# Mutational analysis of a minibinder against a cupin domain-containing protein

The target is a cupin domain-containing protein from Fusobacteriaceae.

Target sequence: MNNINIGSKIREFRLSKKFSLKALAEAAGVSSSLLSQIEKGSANPSINTIKHIADVLDTPLFLFFKNEAPMDSFIVRKEERRSMSFFKGEGTSYELLTPDLSGDIEFMILSLQPGTESSDKRREHKGEEVAYILEGSVKLYLEGEKFTLLQGDSAKINPAMKHKWKNEGEEDAKIIFAINPPCF

Starting binder sequence: GDITVEEFIDIAKTGFKKGLSIDEVVDIIAEKMDVPPNSYELYVIREIVKAIYRLEAEEYFKNQ

Backbone model:
């Protein structure tokens, strides 16, 4: 039905915590048959049922929904960056610098051709943003002020501050930035 | 309220396909589960929706 397999994660945590199937089922208030079916992916339990299982395992419930990754999956090679589009504008592109979107930090490169901008109007988000100018020069419009940033300059944008990046120069510009928490 | 794991996942997947924000999906699920604001339960719901969104985003990029 879907690609999310909580049952295998539950079994993995159970074994790591040295619970037998019977012991975990008894402690969580479910039958051994139901727990076995949950682990195999052949049952559709309620959220409260898996919450009780998580509580017994002393494991945050949301970890049942995360996949393990091979060690080389923590690395993003330059040629393997994923492109993203959050704003429809020619000459503007975003590249993801993390392997996926599963973390608490949004980490990306914004590329701006001459005359292009990060958005039609100023953005605000609850996450704190930090940025560094990798290439070229850009204007940062920030809370009614504007600043010209050159290669090597950086900026901190506090939560909820309205801002926009614009390339008013004649060369391509690239801005590396991070936002915590992600604003997707 | 209580919902099944499949119902939870289906709501989040549908929200992802529709372009809803994580907070919008969390609001839908919290209402369906009758979870009060500012609760630990709401925090847990948000973390699960975040995890599902990240998996859906990964699947989307694989198909690009």
């Amino acid at each position: 039905m879907n690609n999310i397999n909580i049952g295998s994660k539950i079994r993995e945590f159970r074994l790591s915590k040295k619970f037998s199937l019977k012991a975990l089922a008894e402690a969580a208030g479910v039958s051994s048959s139901l727990l076995s079916q949950i682990e195999k992916g052949s049952a559709n339990p309620s959220i409260n049922t898996i919450k009780h299982i998580a509580d017994v395992l002393d494991t945050p419930l949301f970890l049942f929904f995360k996949n393990e990754a091979p060690m080389d999956s923590f690395i993003v090679r330059k040629e393997e960056r994923r492109s993203m589009s959050f704003f429809k504008g020619e000459g503007t592109s975003y590249e993801l610098l993390t392997p996926d979107l599963s973390g608490d930090i949004e980490f990306m490169i914004l590329s701006l051709q001459p005359g292009t901008e990060s958005s039609d109007k100023r953005r605000e988000h609850k996450g704190e943003e930090v940025a560094y100018i990798l290439e070229g020069s850009v204007k940062l419009y920030l809370e009614g002020e504007k600043f010209t940033l050159l290669q090597g300059d950086s900026a901190k944008i506090n939560p909820a501050m309205k801002h926009k990046w614009k390339n008013e120069g004649e060369e391509d510009a690239k801005i590396i930035f991070a936002i915590n928490p992600p604003c997707f | 309220g209580d919902i099944t794991v499949e119902e939870f996942i289906d709501i989040a997947k549908t929200g992802f396909k529709k372009g809803l924000s994580i907070d919008e999906v969390v609001d839908i699920i919290a209402e369906k589960m009758d979870v009060p604001p500012n609760s630990y339960e709401l925090y847990v719901i948000r973390e699960i929706v975040k995890a599902i969104y990240r998996l859906e985003a990964e699947e989307y990029f694989k198909n690009q």

All structures and mutational effects described here are computational predictions, evaluated at the interface rather than measured.

## Round 1: D2K/V5L/R54L

In the starting binder, D2 hydrogen-bonds to target S46 and N48, V5 packs against target I6, P45 and I50, and R54 hydrogen-bonds to the target backbone at L101–G103. D2K/V5L/R54L scores below the start, which remains the current lead.

The binder shifts, and although its L5 reaches target F65, neither K2 nor L54 holds a lasting contact. Lost hydrogen bonds are a plausible cause, but the mutations cannot be separated.

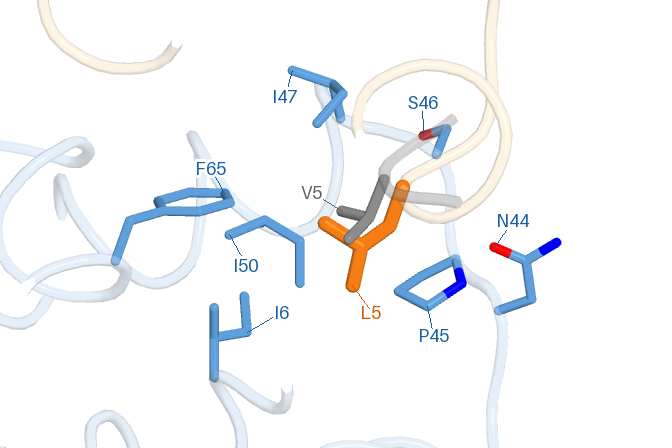
V5L beside target I6, P45, I50 and F65, with the old side chain gray, the new one orange and target residues blue. These views use one predicted model apiece and draw its polar contacts as dashes; only those that persist from model to model count as bonds in the text.

## Round 2: V5A

V5A shortens the helix 1 side chain that rests against target I6, P45 and I50. The mutation is predicted to be strongly deleterious and is discarded.

No reliable binding mode emerges. Alanine can still form backbone hydrogen bonds, so the likely loss is the nonpolar bulk with which valine fills this patch.

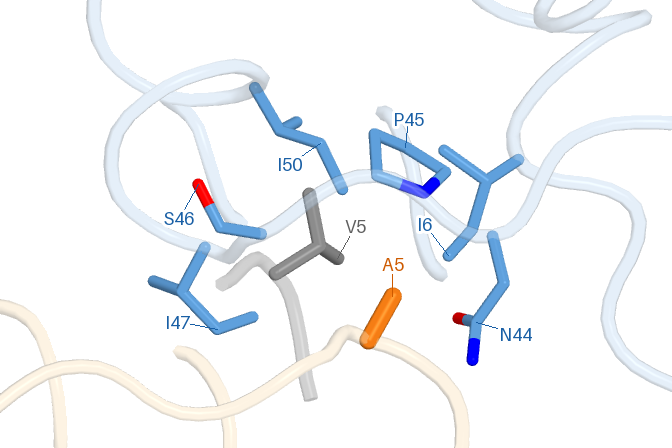
V5A with target I6, P45 and I50.

## Round 3: D2E/I9V

D2E/I9V lengthens the loop aspartate bonded to target S46 and N48 and trims the helix 1 isoleucine touching target I4 and F65. By the model, the variant is less likely to bind, and the lead stands.

Binder E2 keeps a hydrogen bond to the target N48 side chain but loses those to S46 and the N48 backbone. Binder positions 9 and 52 both lose target F65. Either poorer polar geometry or looser packing could be responsible.

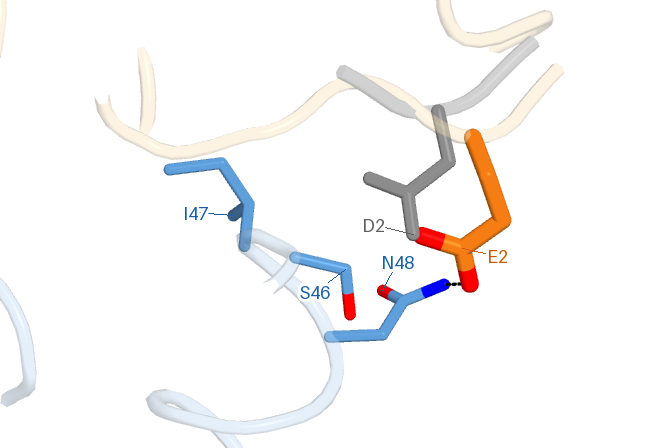
D2E with target S46, I47 and N48.

## Round 4: E6F/R54Q

Binder E6, in helix 1, touches target M1 and hydrogen-bonds to N44, while binder R54, in helix 3, engages the target backbone at L101–G103. E6F/R54Q is predicted to be neutral and is not retained.

Binder F6 preserves the packing and backbone hydrogen bond with target N44, whereas Q54 has no consistent partner. The arginine contacts thus appear dispensable, perhaps because repulsion from target K66 offsets them, although compensation by F6 is possible.

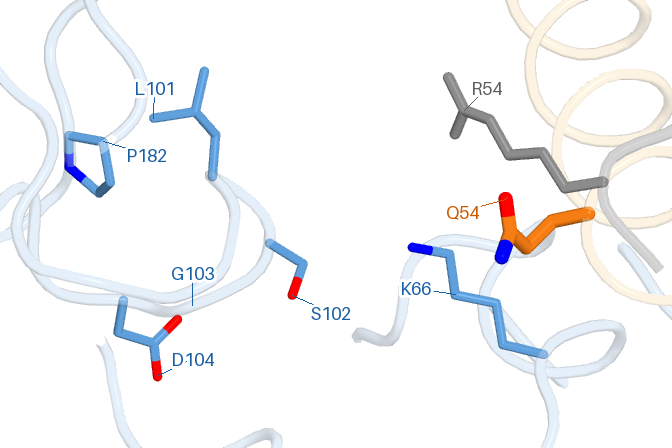
R54Q with target K66 and L101–D104.

## Round 5: A51V

A51V enlarges a small helix 3 residue lying against target F65. It scores level with the current lead, which is kept.

The valine also reaches target K66, but binder I52 loses target F65. The extra bulk seems to trade one contact for another.

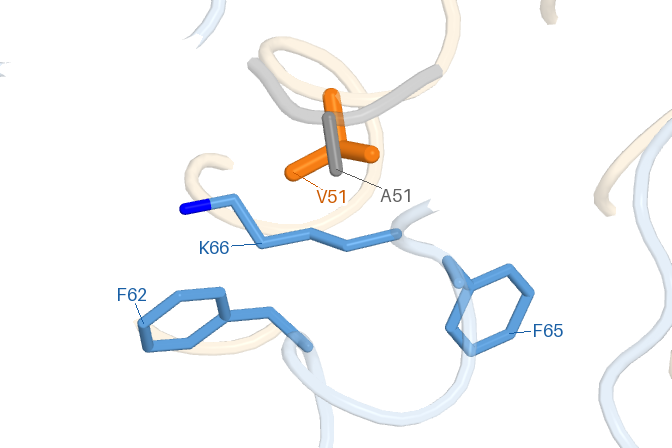
A51V with target F62, F65 and K66.

## Round 6: I52Y

Binder I52, in helix 3, sits against target I4 and F65. I52Y is predicted to destabilize the complex severely and is dropped.

The binder can no longer be placed with confidence. A long, rigid ring with a polar tip probably does not fit the nonpolar space that isoleucine occupies.

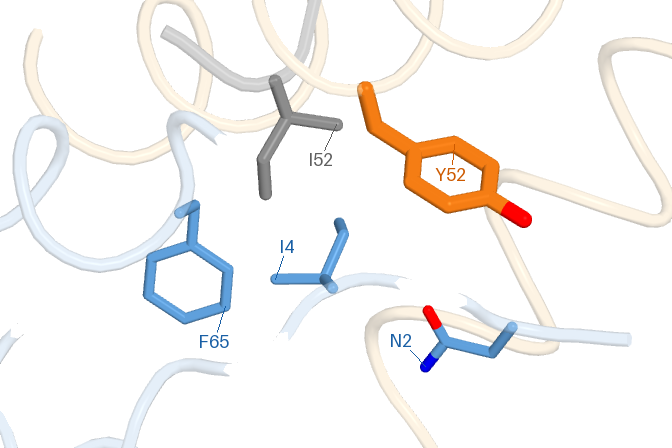
I52Y with target N2, I4 and F65.

## Round 7: E47A/L55I

E47A/L55I alters helix 3, where E47 leans on target F62 and L55 on target I4. The pair scores below the current lead and is set aside.

Both contacts survive, binder I55 adds target N67, and binder E58 no longer lies near the like-charged target D100. These contacts do not explain the decline.

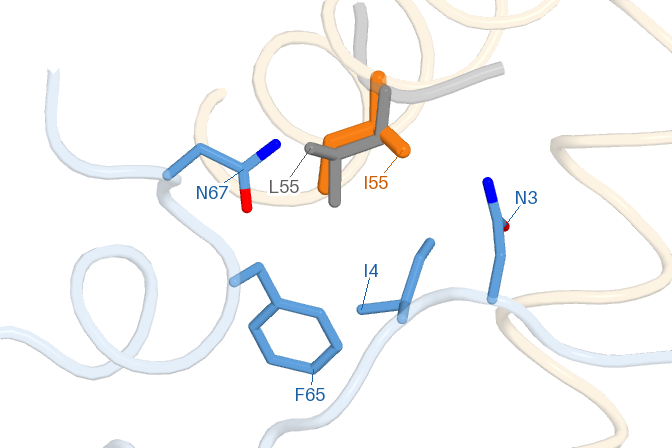
L55I with target I4, F65 and N67.

## Round 8: V44Q

V44Q puts a polar amide in place of the helix 3 valine that contacts target L61. The mutation is predicted to be beneficial, and the variant becomes the current lead.

Binder Q44 packs against target L61 and F62 and hydrogen-bonds to their backbone. Binder Y43 also gains target F62, although I9 and I52 lose target F65. Glutamine probably helps by satisfying backbone polar groups at the edge of a hydrophobic patch, which valine cannot do.

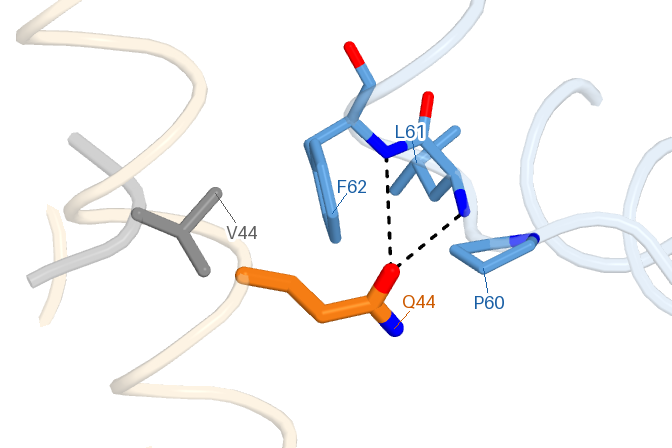
V44Q with target P60, L61 and F62.

## Round 9: K13R/A51I/A57M

Binder K13, in helix 1, only grazes target N2; in helix 3, A51 touches target F65 and A57 scarcely reaches target L101. K13R/A51I/A57M scores above the current lead and is carried forward with V44Q.

Binder R13 stays peripheral, I51 spans target F62, F65 and K66, and M57 reaches target F86, L101 and F184. Binder Q44 exchanges packing on target F62 for P60. Greater hydrophobic burial is the likely benefit, though no single mutation can be credited.

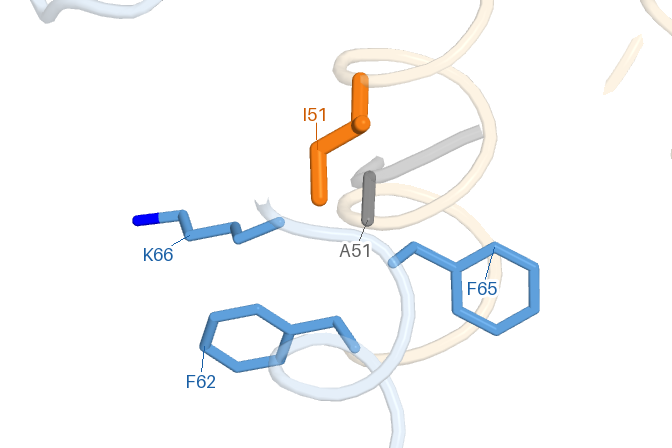
A51I with target F62, F65 and K66.

## Round 10: Y43F

Y43F removes the hydroxyl from a helix 3 ring that packs against target F62. The predicted effect is neutral, so tyrosine stays.

The phenylalanine only brushes target F62, suggesting that neither the hydroxyl nor close packing here contributes much in this pose.

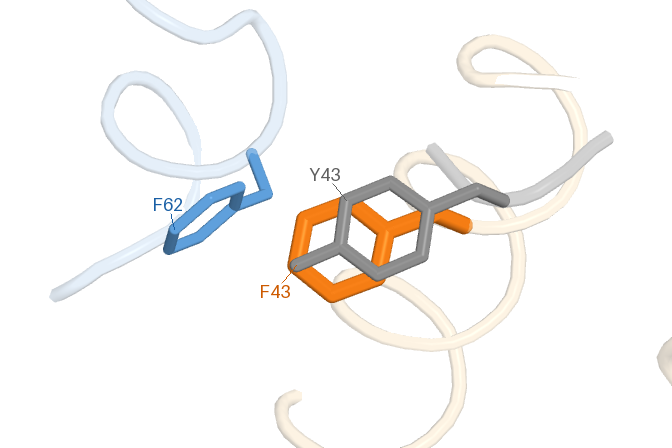
Y43F with target F62.

## Round 11: Y60R

Near the end of helix 3, binder Y60 rests on target F86. By the model, Y60R is about as likely to bind as the current lead, and it is not adopted.

Arginine maintains that contact, while binder E58 and Q64 gain hydrogen bonds to the backbone of target L101 and S85, respectively. An aromatic ring seems unnecessary here, and the added bonds bring no evident net gain.

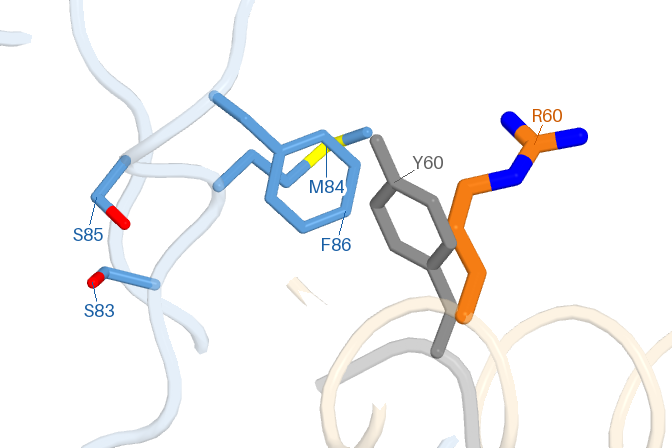
Y60R with target M84, S85 and F86.

## Round 12: E6D/I51F

E6D/I51F shortens the glutamate bonded to target N44 and replaces the isoleucine spanning target F62, F65 and K66. The variant scores about the same, leaving the lead unchanged.

Binder D6 retains the bonds to target N44, and F51 keeps target F65 and K66 but not F62. Binder E47 gains a salt bridge to target K66, while V5 loses target I50. Both mutated positions appear tolerant, with gains and losses perhaps cancelling.

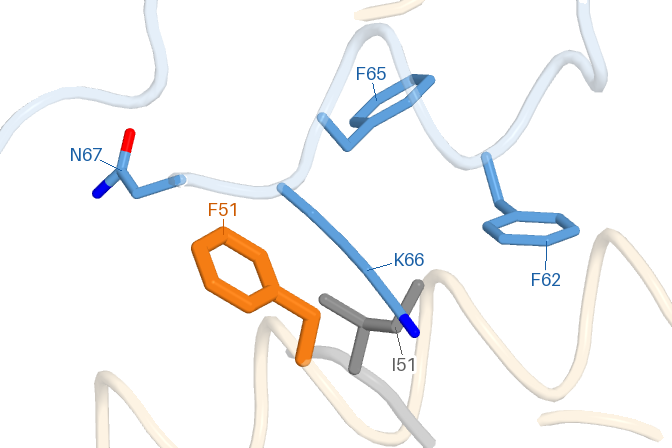
I51F with target F62, F65 and K66.

## Round 13: D2L/I3V/Y43F

Binder D2 hydrogen-bonds to target S46 and N48, I3 pairs backbone to backbone with target I47, and Y43 touches target F62. D2L/I3V/Y43F is predicted to be deleterious and is not kept.

Binder L2 merely packs against target S46, V3 preserves the backbone bond, and V5 loses target I50. Because Y43F alone is neutral, loss of the aspartate's hydrogen bonds is the likeliest cause. This agrees with rounds 1 and 3, although none of these variants isolates position 2.

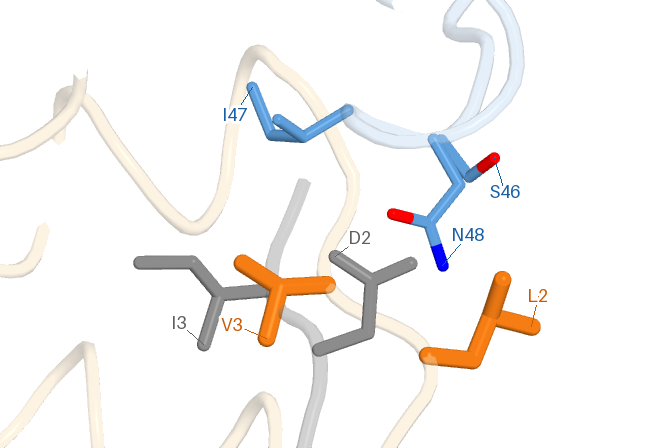
D2L/I3V with target S46, I47 and N48.

## Round 14: F8K/F16H

F8K/F16H replaces the helix 1 phenylalanines that cover target I47 and F86, respectively. The model finds this variant far less likely to bind, and the current lead stays.

No dependable pose results. Placing a lysine charge against nonpolar target I47 is probably costly, and the more polar histidine may add to the penalty.

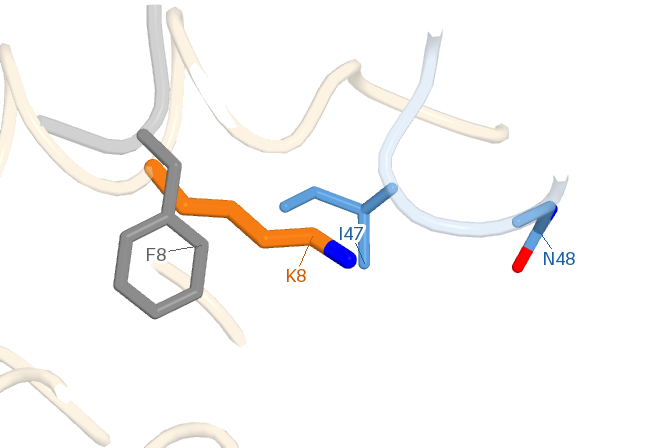
F8K with target I47 and N48, with the variant overlaid on the earlier design's pose.

## Round 15: F16M/Q64E

Binder F16 contacts target F86, and the terminal Q64 hydrogen-bonds to target S85. F16M/Q64E is predicted to destabilize the complex and is discarded.

Neither new residue engages the target persistently. Losing hold of this target loop plausibly explains the result, though each mutation's share is unknown.

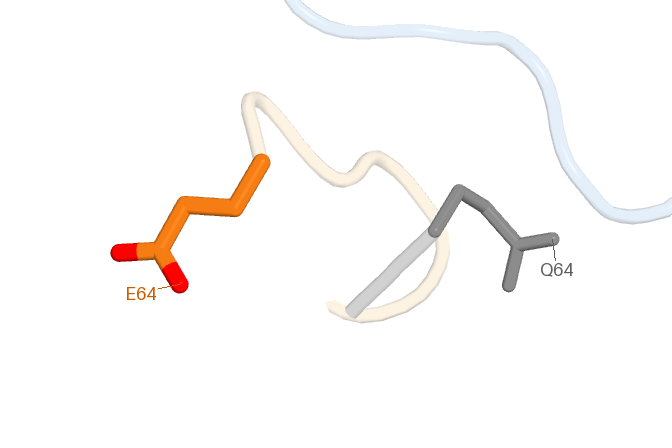
Q64E with the old binder overlaid on the new pose and no target residue near enough to draw.

## Round 16: M33L/K50E

Binder M33, in helix 2, packs against target I47, while K50, in helix 3, has no stable partner in the current lead. M33L/K50E is predicted to stabilize the complex, and both mutations are retained.

Binder L33 still touches target I47, and E50 forms a salt bridge with target R82. The pose shifts, bringing binder N38 onto target F86 and Y40 onto target F184, and separating binder E58 from target D100. Better charge matching is a plausible reason, but repacking around leucine may also contribute.

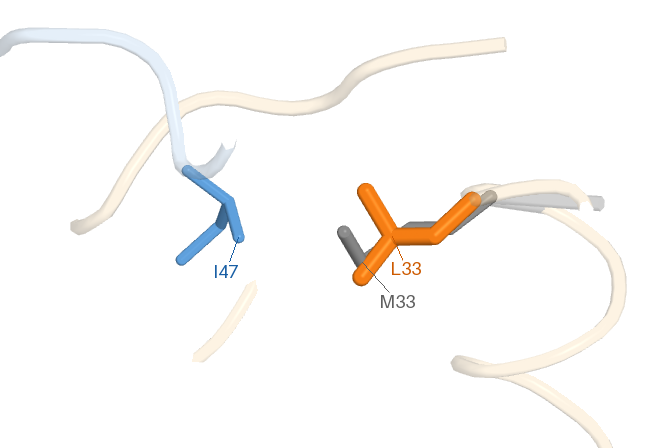
M33L with target I47, with the old binder overlaid on the new pose.

## Final design and target preferences

The best design carries K13R/M33L/V44Q/K50E/A51I/A57M. It scores far above the start, and its interface is predicted with confidence.

Final sequence: GDITVEEFIDIARTGFKKGLSIDEVVDIIAEKLDVPPNSYELYQIREIVEIIYRLEMEEYFKNQ

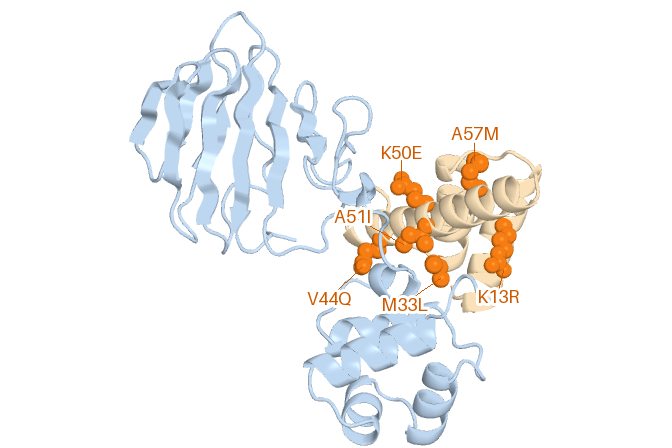
The final complex, with the target pale blue, the binder pale orange and side chains differing from the start as orange spheres.

The predictions favor closely fitted nonpolar side chains against target I4, I6, I47, I50 and F65. Binder V5 and I52 have the clearest support, and F8 probably also matters. Position 51 is more permissive, accepting residues from alanine to phenylalanine.

Around this core, the model favors specific polar partners: aspartate at binder position 2 for target S46 and N48, glutamine at 44 for the target L61 backbone, and probably an acid at 50 for target R82. Binder positions 3, 5 and 6 add backbone hydrogen bonds along target N44–I47. In the final pose, binder N38, Y40 and Y43 cover the target patch of F86, L101 and F184, so the earlier roles of F16 and M57 there appear to depend on the pose.

The predictions argue most strongly against shrinking V5 to alanine, placing tyrosine at 52, or making F8 and F16 polar together. Replacing D2 also looks unfavorable, even with a residue of the same charge.